User: The target is the iron-sulfur cluster assembly protein CyaY from Pseudoalteromonas atlantica.

Target sequence: MNDSQYHQLIDDLLINLEEMLDDVEADIDYESASSILTLIFVNGSKIIINKQPPLHQLWVATKFNGHHFNYQDGLWIDERTGVEFWQFMNDAASKQAEVPVSFPRPTE

Starting antibody Fv, numbered sequentially along each chain: VH: QVQLVQSGAEVKKPGASVKVSCKASGYGSTSYGIHWVRQAPGQGLEWMGYIIMYVGRTKYNEKFKGKATMTSDTSASTAYMELSSLRSDDTAVYYCARVGIGEHYFFYWGQGTTVTVSS VL: DIVMTQSPSTLSASVGDRVTITCKASQSIDDDLAWYQQKPGKAPKLLISDAKTLQSGVPSRFSGSGSGTEFTLTISSLQPDDFATYFCQQYYIWLRTFGQGTKLEIK

The predicted pose of the binder on its target:
């Protein structure tokens, strides 16, 4: 994956996530600035999503931990845990929203 | 609640193979990586790799490439680890394990499967 | 590979003793370290995460400290249930590694 493909994948992912956030029933605000998307929950906690261009990684910081995701054949995976990005986002957002949150998975 | 249940003990001869199973139930059972950890008798723990059942992705500790093959049956929520060309030093307890939600450390463990390789 | 070295390998102690087990990493792992307890014939049980965070249901006599390359597990007043083998584990990188273990025996 070259740098241009990397940036396009992340930019598309962030756009899709923003669109999904507009449709979820949970009250989740968000702020977008350049390459950073910040989710803001009712309890004041945040999830921060950022690019890590030198390693072609997607970085997610939750209230609890930081997670790095690597892209392989259509999937972003945290290689330390074996958890896919959208599954991770469902879990992290549900925990911080304190209600169930489910993001539609993109087609493989 | 999350639960990991492993297959029973196995006794094998050198040169054979063995396939250990780990049935995962509860939230995230097919979408969270099922990790495998080895413990030889009286020894410490060694991380072997994981499989993510839902997407069929694996990651191996290089030390165990060629020895271990991780597969799964997602419809049965079951991960498998096959050990090939067994030697006496493959005798160990093999655990499956999983991280907690949003965490990096192993909170859920199977009960372990003892594999004994003897002539 | 990040090598995790525990000391001592075996520790003999009496009920009521204060005991300390150390774990050294071959490079900085920040606070990405867990401590597990393992009793004979059983799977490891998580005690402490992120070097210092006590897990729910774990007695308060257990504590963790350290960061970077040197970490300790302390039991402030040893109880009969605490005689077991203890392992540290790093999860700073994807290739997880464990310390060789410390067997805590009754004196």
């Amino acid at each position: 994956m070259n740098d241009s493909q990397y940036h396009q994948l992340i930019d598309d992912l962030l756009i899709n996530l923003e669109e999904m956030l507009d449709d979820v029933e949970a009250d989740i605000d968000y702020e977008s600035a350049s390459s950073i998307l910040t989710l803001i929950f009712v309890n004041g906690s945040k999830i921060i999503i950022n690019k890590q261009p030198p390693l072609h990684q997607l970085w997610v910081a939750t209230k609890f931990n930081g997670h790095h995701f690597n892209y392989q054949d259509g999937l972003w995976i945290d290689e330390r845990t074996g958890v896919e990005f959208w599954q991770f986002m469902n879990d992290a957002a549900s925990k911080q929203a304190e209600v169930p949150v489910s993001f539609p998975r993109p087609t493989e | 609640q999350v639960q990991l249940v492993q297959s029973g003990a196995e006794v094998k001869k050198p040169g054979a193979s063995v396939k250990v199973s780990c049935k995962a139930s509860g939230y995230g059972s097919t979408s969270y990586g099922i990790h495998w950890v080895r413990q030889a008798p009286g020894q410490g723990l060694e991380w072997m790799g994981y499989i993510i059942m839902y997407v069929g992705r694996t990651k191996y500790n290089e030390k165990f490439k060629g020895k271990a093959t991780m597969t799964s049956d997602t419809s049965a929520s079951t991960a498998y680890m096959e050990l090939s060309s067994l030697r006496s030093d493959d005798t160990a307890v093999y655990y499956c394990a999983r991280v907690g939600i949003g965490e990096h450390y192993f909170f859920y463990w199977g009960q372990g499967t003892t594999v004994t390789v003897s002539s | 590979d990040i090598v995790m070295t525990q000391s001592p390998s075996t520790l003999s102690a009496s009920v009521g003793d204060r005991v300390t087990i150390t774990c050294k990493a071959s490079q900085s792992i920040d606070d990405d370290l867990a401590w597990y307890q393992q009793k004979p014939g059983k799977a490891p049980k998580l005690l402490i995460s992120d070097a210092k965070t006590l897990q729910s249901g774990v007695p308060s006599r257990f504590s963790g400290s350290g960061s970077g390359t040197e970490f300790t597990l302390t039991i402030s007043s040893l109880q009969p249930d605490d005689f077991a083998t203890y392992f540290c584990q790093q999860y700073y990188i994807w290739l997880r590694t464990f310390g060789q273990g410390t067997k805590l025996e009754i004196k």

Reply: All structures and binding effects discussed here are computed predictions, not measurements.

User: If heavy I to Y at position 101 and E to T at 103 are the only mutations, does binding stay the same?

Reply: No, predicted binding decreases. Heavy I101 rests against target D91, while tyrosine also reaches F64, A92 and K95. However, heavy Y27 loses its hydrogen bonds to target Q87 and D91, so the ring may displace a useful neighbor. Heavy 103 stays peripheral. The start remains the incumbent.

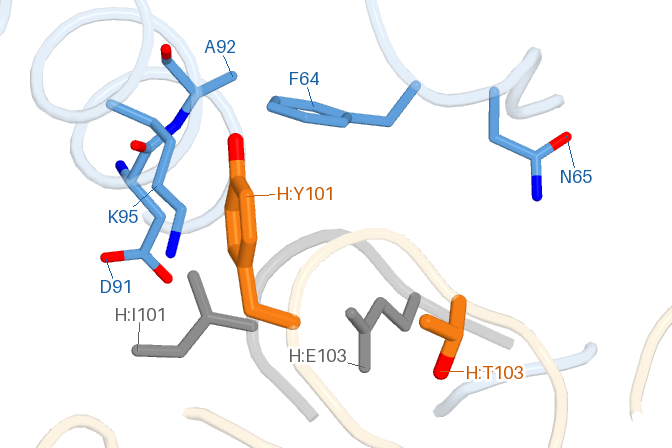
Heavy I to Y at 101 and E to T at 103, with old side chains gray, new ones orange, and target residues including D91 and K95 blue. Each close-up shows one of several predicted models, with close polar atoms joined by dashes; some don't hold up in repeat predictions, and the text doesn't count them.

User: Judge the variant with heavy R to Y at position 57 and light Y to D at 92: does binding drop?

Reply: No, it is predicted to hold steady, so the incumbent stays. Heavy 57 trades hydrogen bonds to the backbone of target Q72 and D73 for one to E79. Light 92 only grazes target R80 either way.

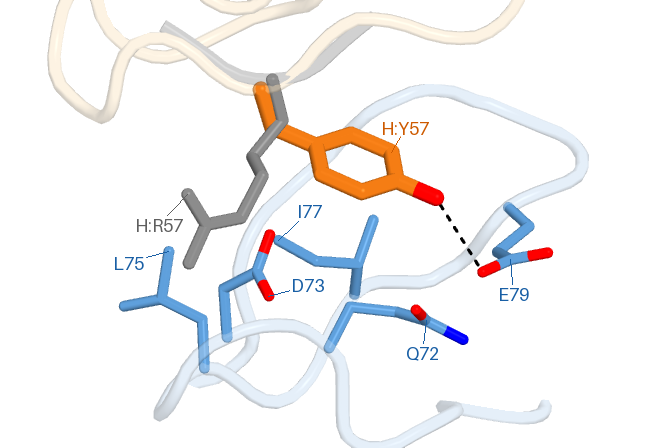
Heavy R to Y at 57, near target Q72, D73 and E79.

User: Does heavy R to Y at position 57 alone make a stronger or weaker binder?

Reply: Stronger in the prediction, and it becomes the incumbent. The ring lies against target Q72 and I77 and bonds to E79, whose backbone gains a bond from heavy Y50. Light D92 apparently cancels this benefit in the previous variant, though its contacts don't show why.

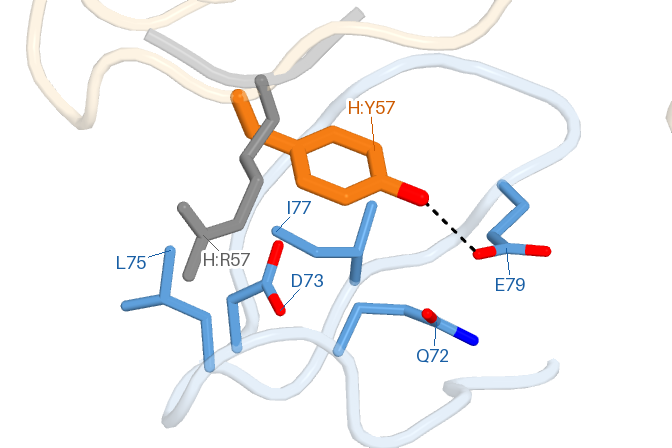
Heavy R to Y at 57, near target Q72, I77 and E79.

User: Any benefit from heavy Y to H at position 57, G to L at 102 and F to A at 107, plus light Y to D at 91?

Reply: None; the set is a predicted liability and is dropped. Heavy H57 bonds to target D73 instead of E79, heavy Y50 also releases E79, and light 91 loses its backbone bond to target R80. These losses may outweigh heavy L102's new contacts with the target helix. Heavy 107 has no lasting target contact.

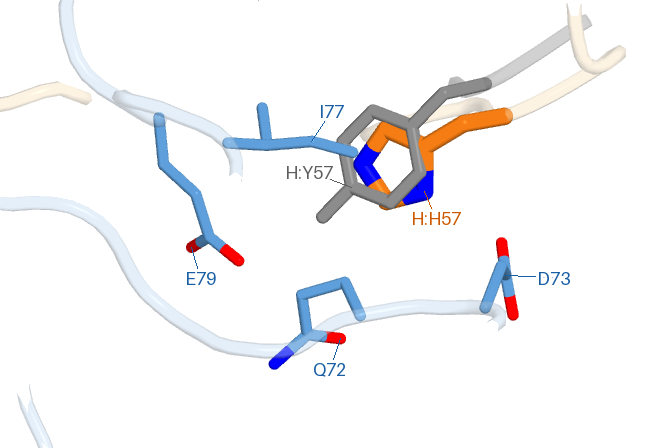
Heavy Y to H at 57, near target D73 and E79.

User: With heavy S to T at position 31 and Y to L at 54, is binding unchanged?

Reply: No, computed binding falls sharply, and the incumbent stands. Heavy T31 adds a hydrogen bond to target Q87, and heavy 54 only brushes target R105 before and after. Light W94 loses touch with target E79, but the contacts don't explain so large a fall.

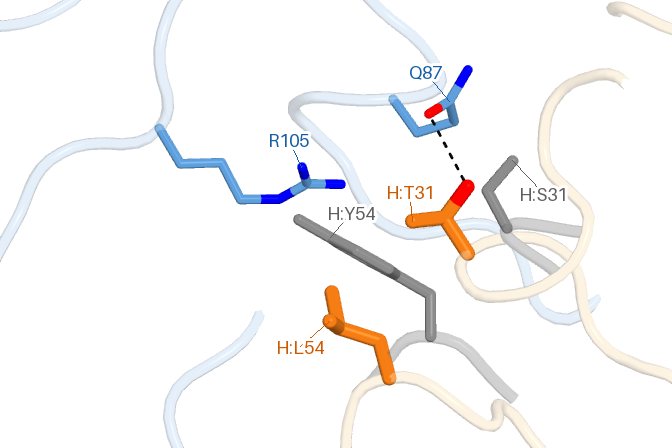
Heavy S to T at 31 and Y to L at 54, near target Q87 and R105.

User: Judge heavy G to L at position 102 with H to F at 104: does binding drop?

Reply: No, predicted binding climbs, and both carry forward. Leucine gives up glycine's backbone bond to target N65 but settles against F88, D91, A92 and K95. Phenylalanine keeps histidine's contacts with target N65, H67, R80 and T81, without its hydrogen bonds. Burying more nonpolar surface plausibly repays the lost bonds, though neither mutation is isolated.

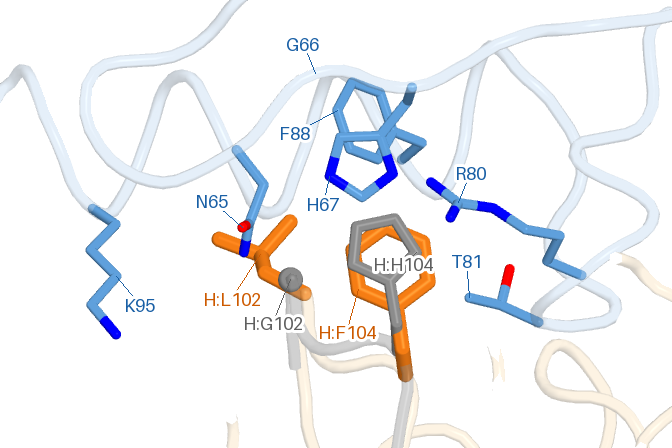
Heavy G to L at 102 and H to F at 104, near target N65, R80, F88 and K95.

User: Stronger or weaker with heavy Y to R at position 27, Y to N at 32, Y to R at 50 and Y to H at 57?

Reply: Much weaker, as modelled, so none is kept. Heavy R27 and R50 form salt bridges with target D91 and E79, respectively. But heavy N32 loses tyrosine's hold on target V83 and D91, and heavy H57 and K59 no longer bond to E79. Matching charges seems a poor substitute for these tyrosines, which offer both broad rings and hydrogen bonds.

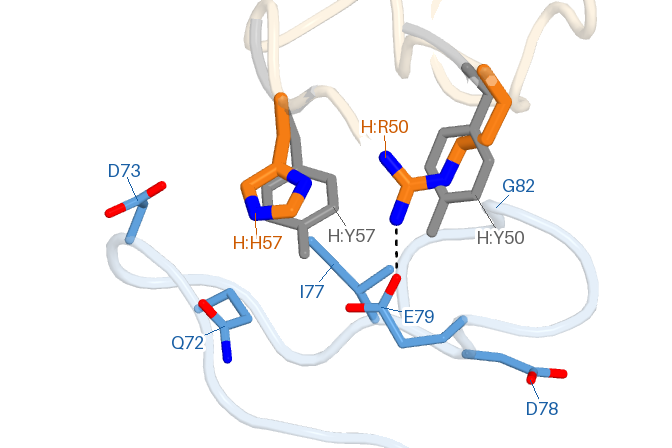
Heavy Y to R at 50 and Y to H at 57, near target I77, E79 and G82.

User: Any benefit from heavy Y to L at position 54 and V to N at 55?

Reply: Yes, a predicted benefit, giving a new incumbent. Heavy 54 now meets target L75 and E84 as well as R105. Heavy N55 keeps valine's contact with target L75, and its amide can supply the new bonds to the Q72 and D73 backbone, once served by heavy R57. The same leucine appears in an earlier losing variant, so context seems to matter.

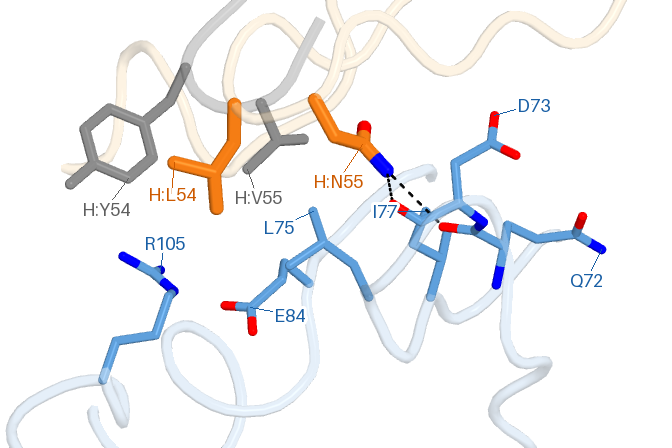
Heavy Y to L at 54 and V to N at 55, near target Q72, D73, L75 and E84.

User: Does binding stay the same with heavy I to V at position 52, L to E at 54, F to H at 104 and F to L at 107?

Reply: Yes, predicted binding is about level, and the incumbent stays. Heavy E54 pairs with target R105 but sits near the negative E84, so attraction and repulsion may cancel. Heavy H104 bonds to target N65 and R80 but leaves H67. Heavy 52 keeps its partners, and 107 still has none.

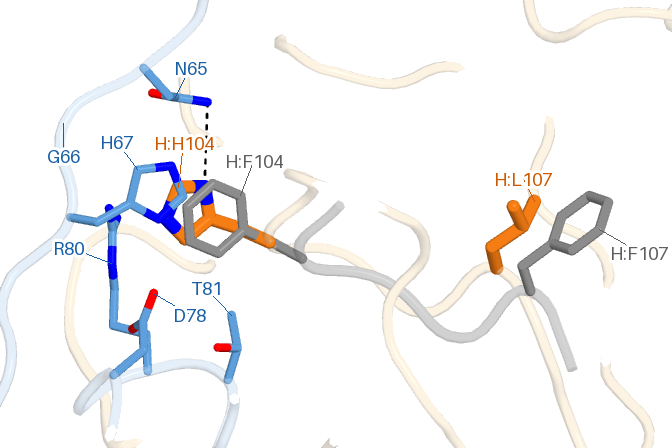
Heavy F to H at 104 and F to L at 107, with target N65, H67 and R80.

User: Judge heavy S to T at position 31, I to V at 52 and M to I at 53, plus light Y to L at 92: does binding drop?

Reply: No, it climbs slightly in the prediction, and all carry forward. Heavy T31, a methyl group larger, adds contact with target E84, and the light L92 backbone bonds to target R80. Heavy V52 still touches target I77 and G82, while heavy 53 stays out of contact. Heavy K59 loses its salt bridge to target E79, perhaps limiting the gain.

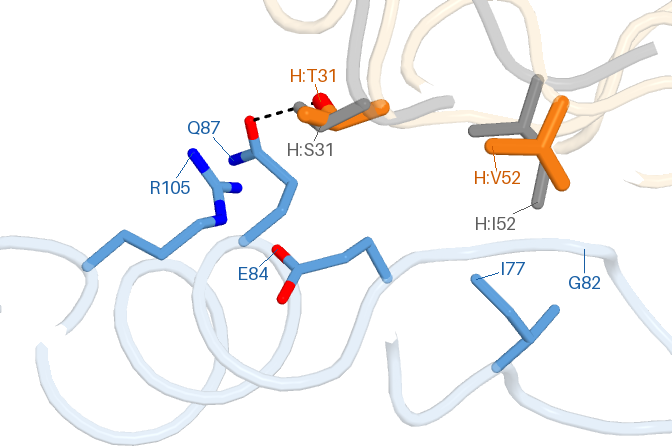
Heavy S to T at 31 and I to V at 52, near target I77, G82, E84 and Q87.

User: Would you call heavy L to V at position 54 with L to Y at 102 stronger or weaker?

Reply: Weaker, by prediction, so both leucines stay. The shorter valine scarcely reaches target L75, and heavy N55 loses its bond to target D73. Tyrosine extends to target T62 and F64 but leaves D91. Either size change could be responsible.

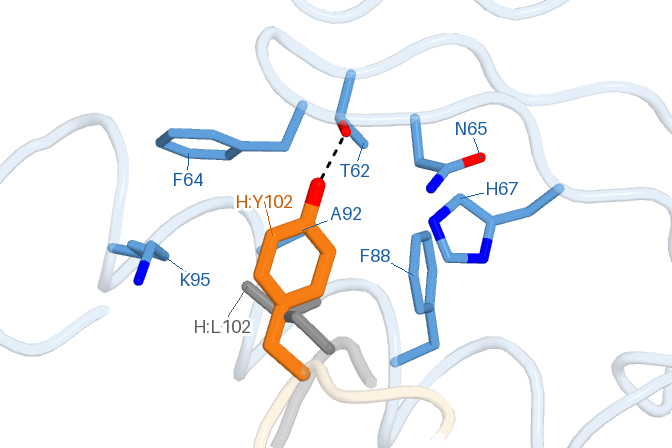
Heavy L to Y at 102, near target T62, F64 and F88.

User: Any benefit from heavy G to A at position 33 and light D to E at 32?

Reply: No predicted benefit or harm, and neither is adopted. Alanine preserves the backbone bond to target G82, and glutamate preserves the salt bridge to target R80, which probably explains the tolerance.

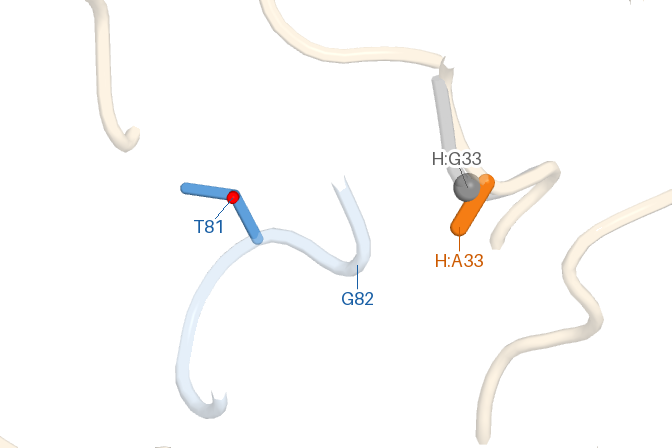
Heavy G to A at 33, near target T81 and G82.

User: With heavy T to S at position 31 and F to H at 104, plus light Y to D at 91 and L to D at 92, does binding stay the same?

Reply: Yes, computed binding is comparable, and the incumbent holds. Light D91 gains a salt bridge to target R80, but light 92 and W94 loosen their grip on it. Heavy H104 covers less of the target than phenylalanine, and heavy S31 less than threonine. Gains and losses appear to balance.

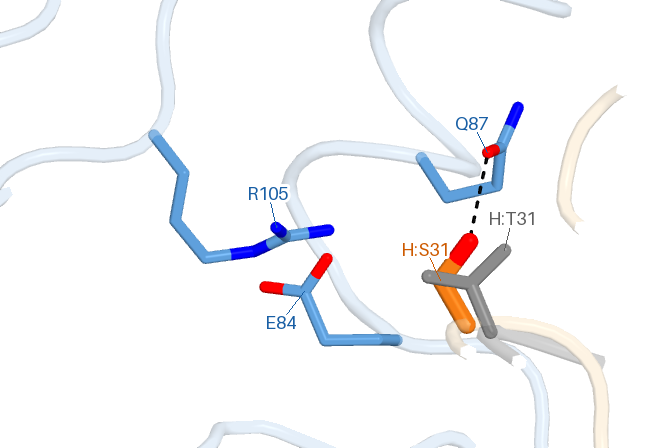
Heavy T to S at 31, near target E84 and Q87.

User: Judge heavy Y to T at position 27 with K to N at 59: does binding drop?

Reply: No, it is expected to hold steady, leaving the incumbent in place. Heavy 59 is already marginal at target E79. Heavy T27 loses tyrosine's hydrogen bonds to target Q87 and D91, suggesting they are dispensable here.

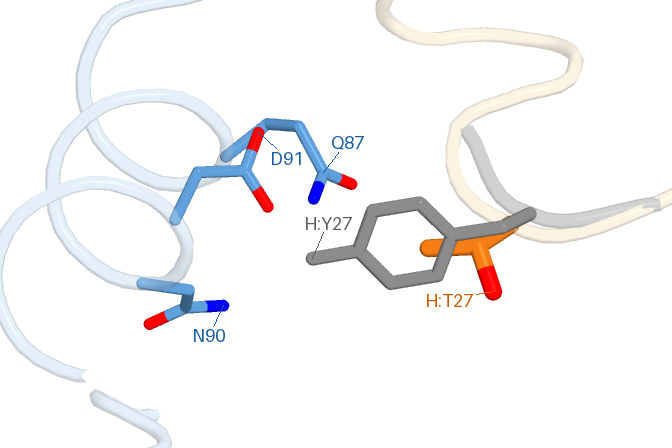
Heavy Y to T at 27, near target Q87, N90 and D91.

User: Stronger or weaker with heavy G to Q at position 33, N to V at 55 and F to N at 104, plus light R to W at 96?

Reply: Far weaker in the prediction, and the set is discarded. No reliable bound arrangement emerges, so the new contacts are unknown. In the incumbent, heavy G33 and light R96 bond to the target backbone at G82 and R80, respectively. Bulkier replacements might crowd that loop, but no single mutation can be blamed.

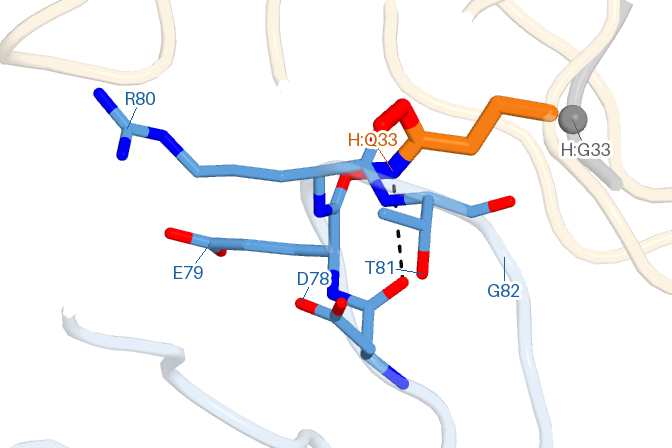
Heavy G to Q at 33, with the old binder overlaid on the new pose, near target D78 through G82.

User: Which design is best overall?

Reply: The incumbent, which has a confidently modelled interface and is predicted to bind far better than the start. It carries heavy T31, V52, I53, L54, N55, Y57, L102 and F104, plus light L92.

Its sequence: VH: QVQLVQSGAEVKKPGASVKVSCKASGYGSTTYGIHWVRQAPGQGLEWMGYIVILNGYTKYNEKFKGKATMTSDTSASTAYMELSSLRSDDTAVYYCARVGILEFYFFYWGQGTTVTVSS VL: DIVMTQSPSTLSASVGDRVTITCKASQSIDDDLAWYQQKPGKAPKLLISDAKTLQSGVPSRFSGSGSGTEFTLTISSLQPDDFATYFCQQYLIWLRTFGQGTKLEIK

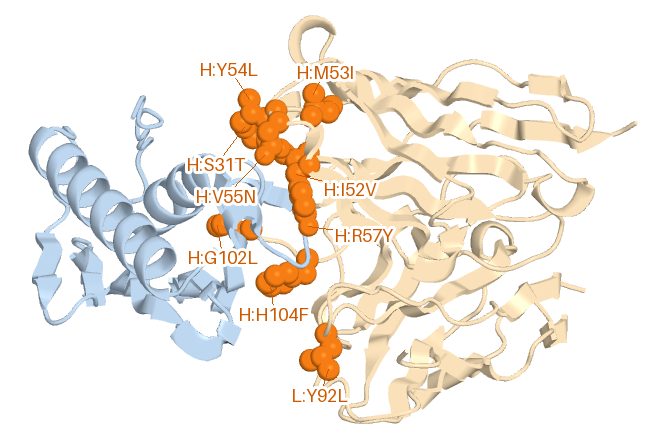
The final complex, with the target pale blue, the binder pale orange and side chains that differ from the start as orange spheres.

User: What does this target want from a binder?

Reply: The predictions favor a close fit around target E79 to G82: a small residue at heavy 33, tyrosine at heavy 50 and a ring at heavy 104, with an acid at light 32 and arginine at light 96 holding target R80.

On one flank, they favor tyrosine at heavy 57 against target Q72 and I77, the only gain from a lone mutation. Leucine at heavy 54 covers target L75, and asparagine at heavy 55 bonds to the nearby backbone. On the helix, they favor a small hydroxyl side chain at heavy 31 by target Q87, tyrosine at heavy 32 by D91, and leucine at heavy 102 against F88 and A92.

The cautions come mostly from combined mutations. The predictions disfavor tyrosine at heavy 101 or 102, aspartate at light 92, added bulk at heavy 33 and light 96, and wholesale replacement of interface tyrosines. Extra salt bridges do not reliably improve predicted binding.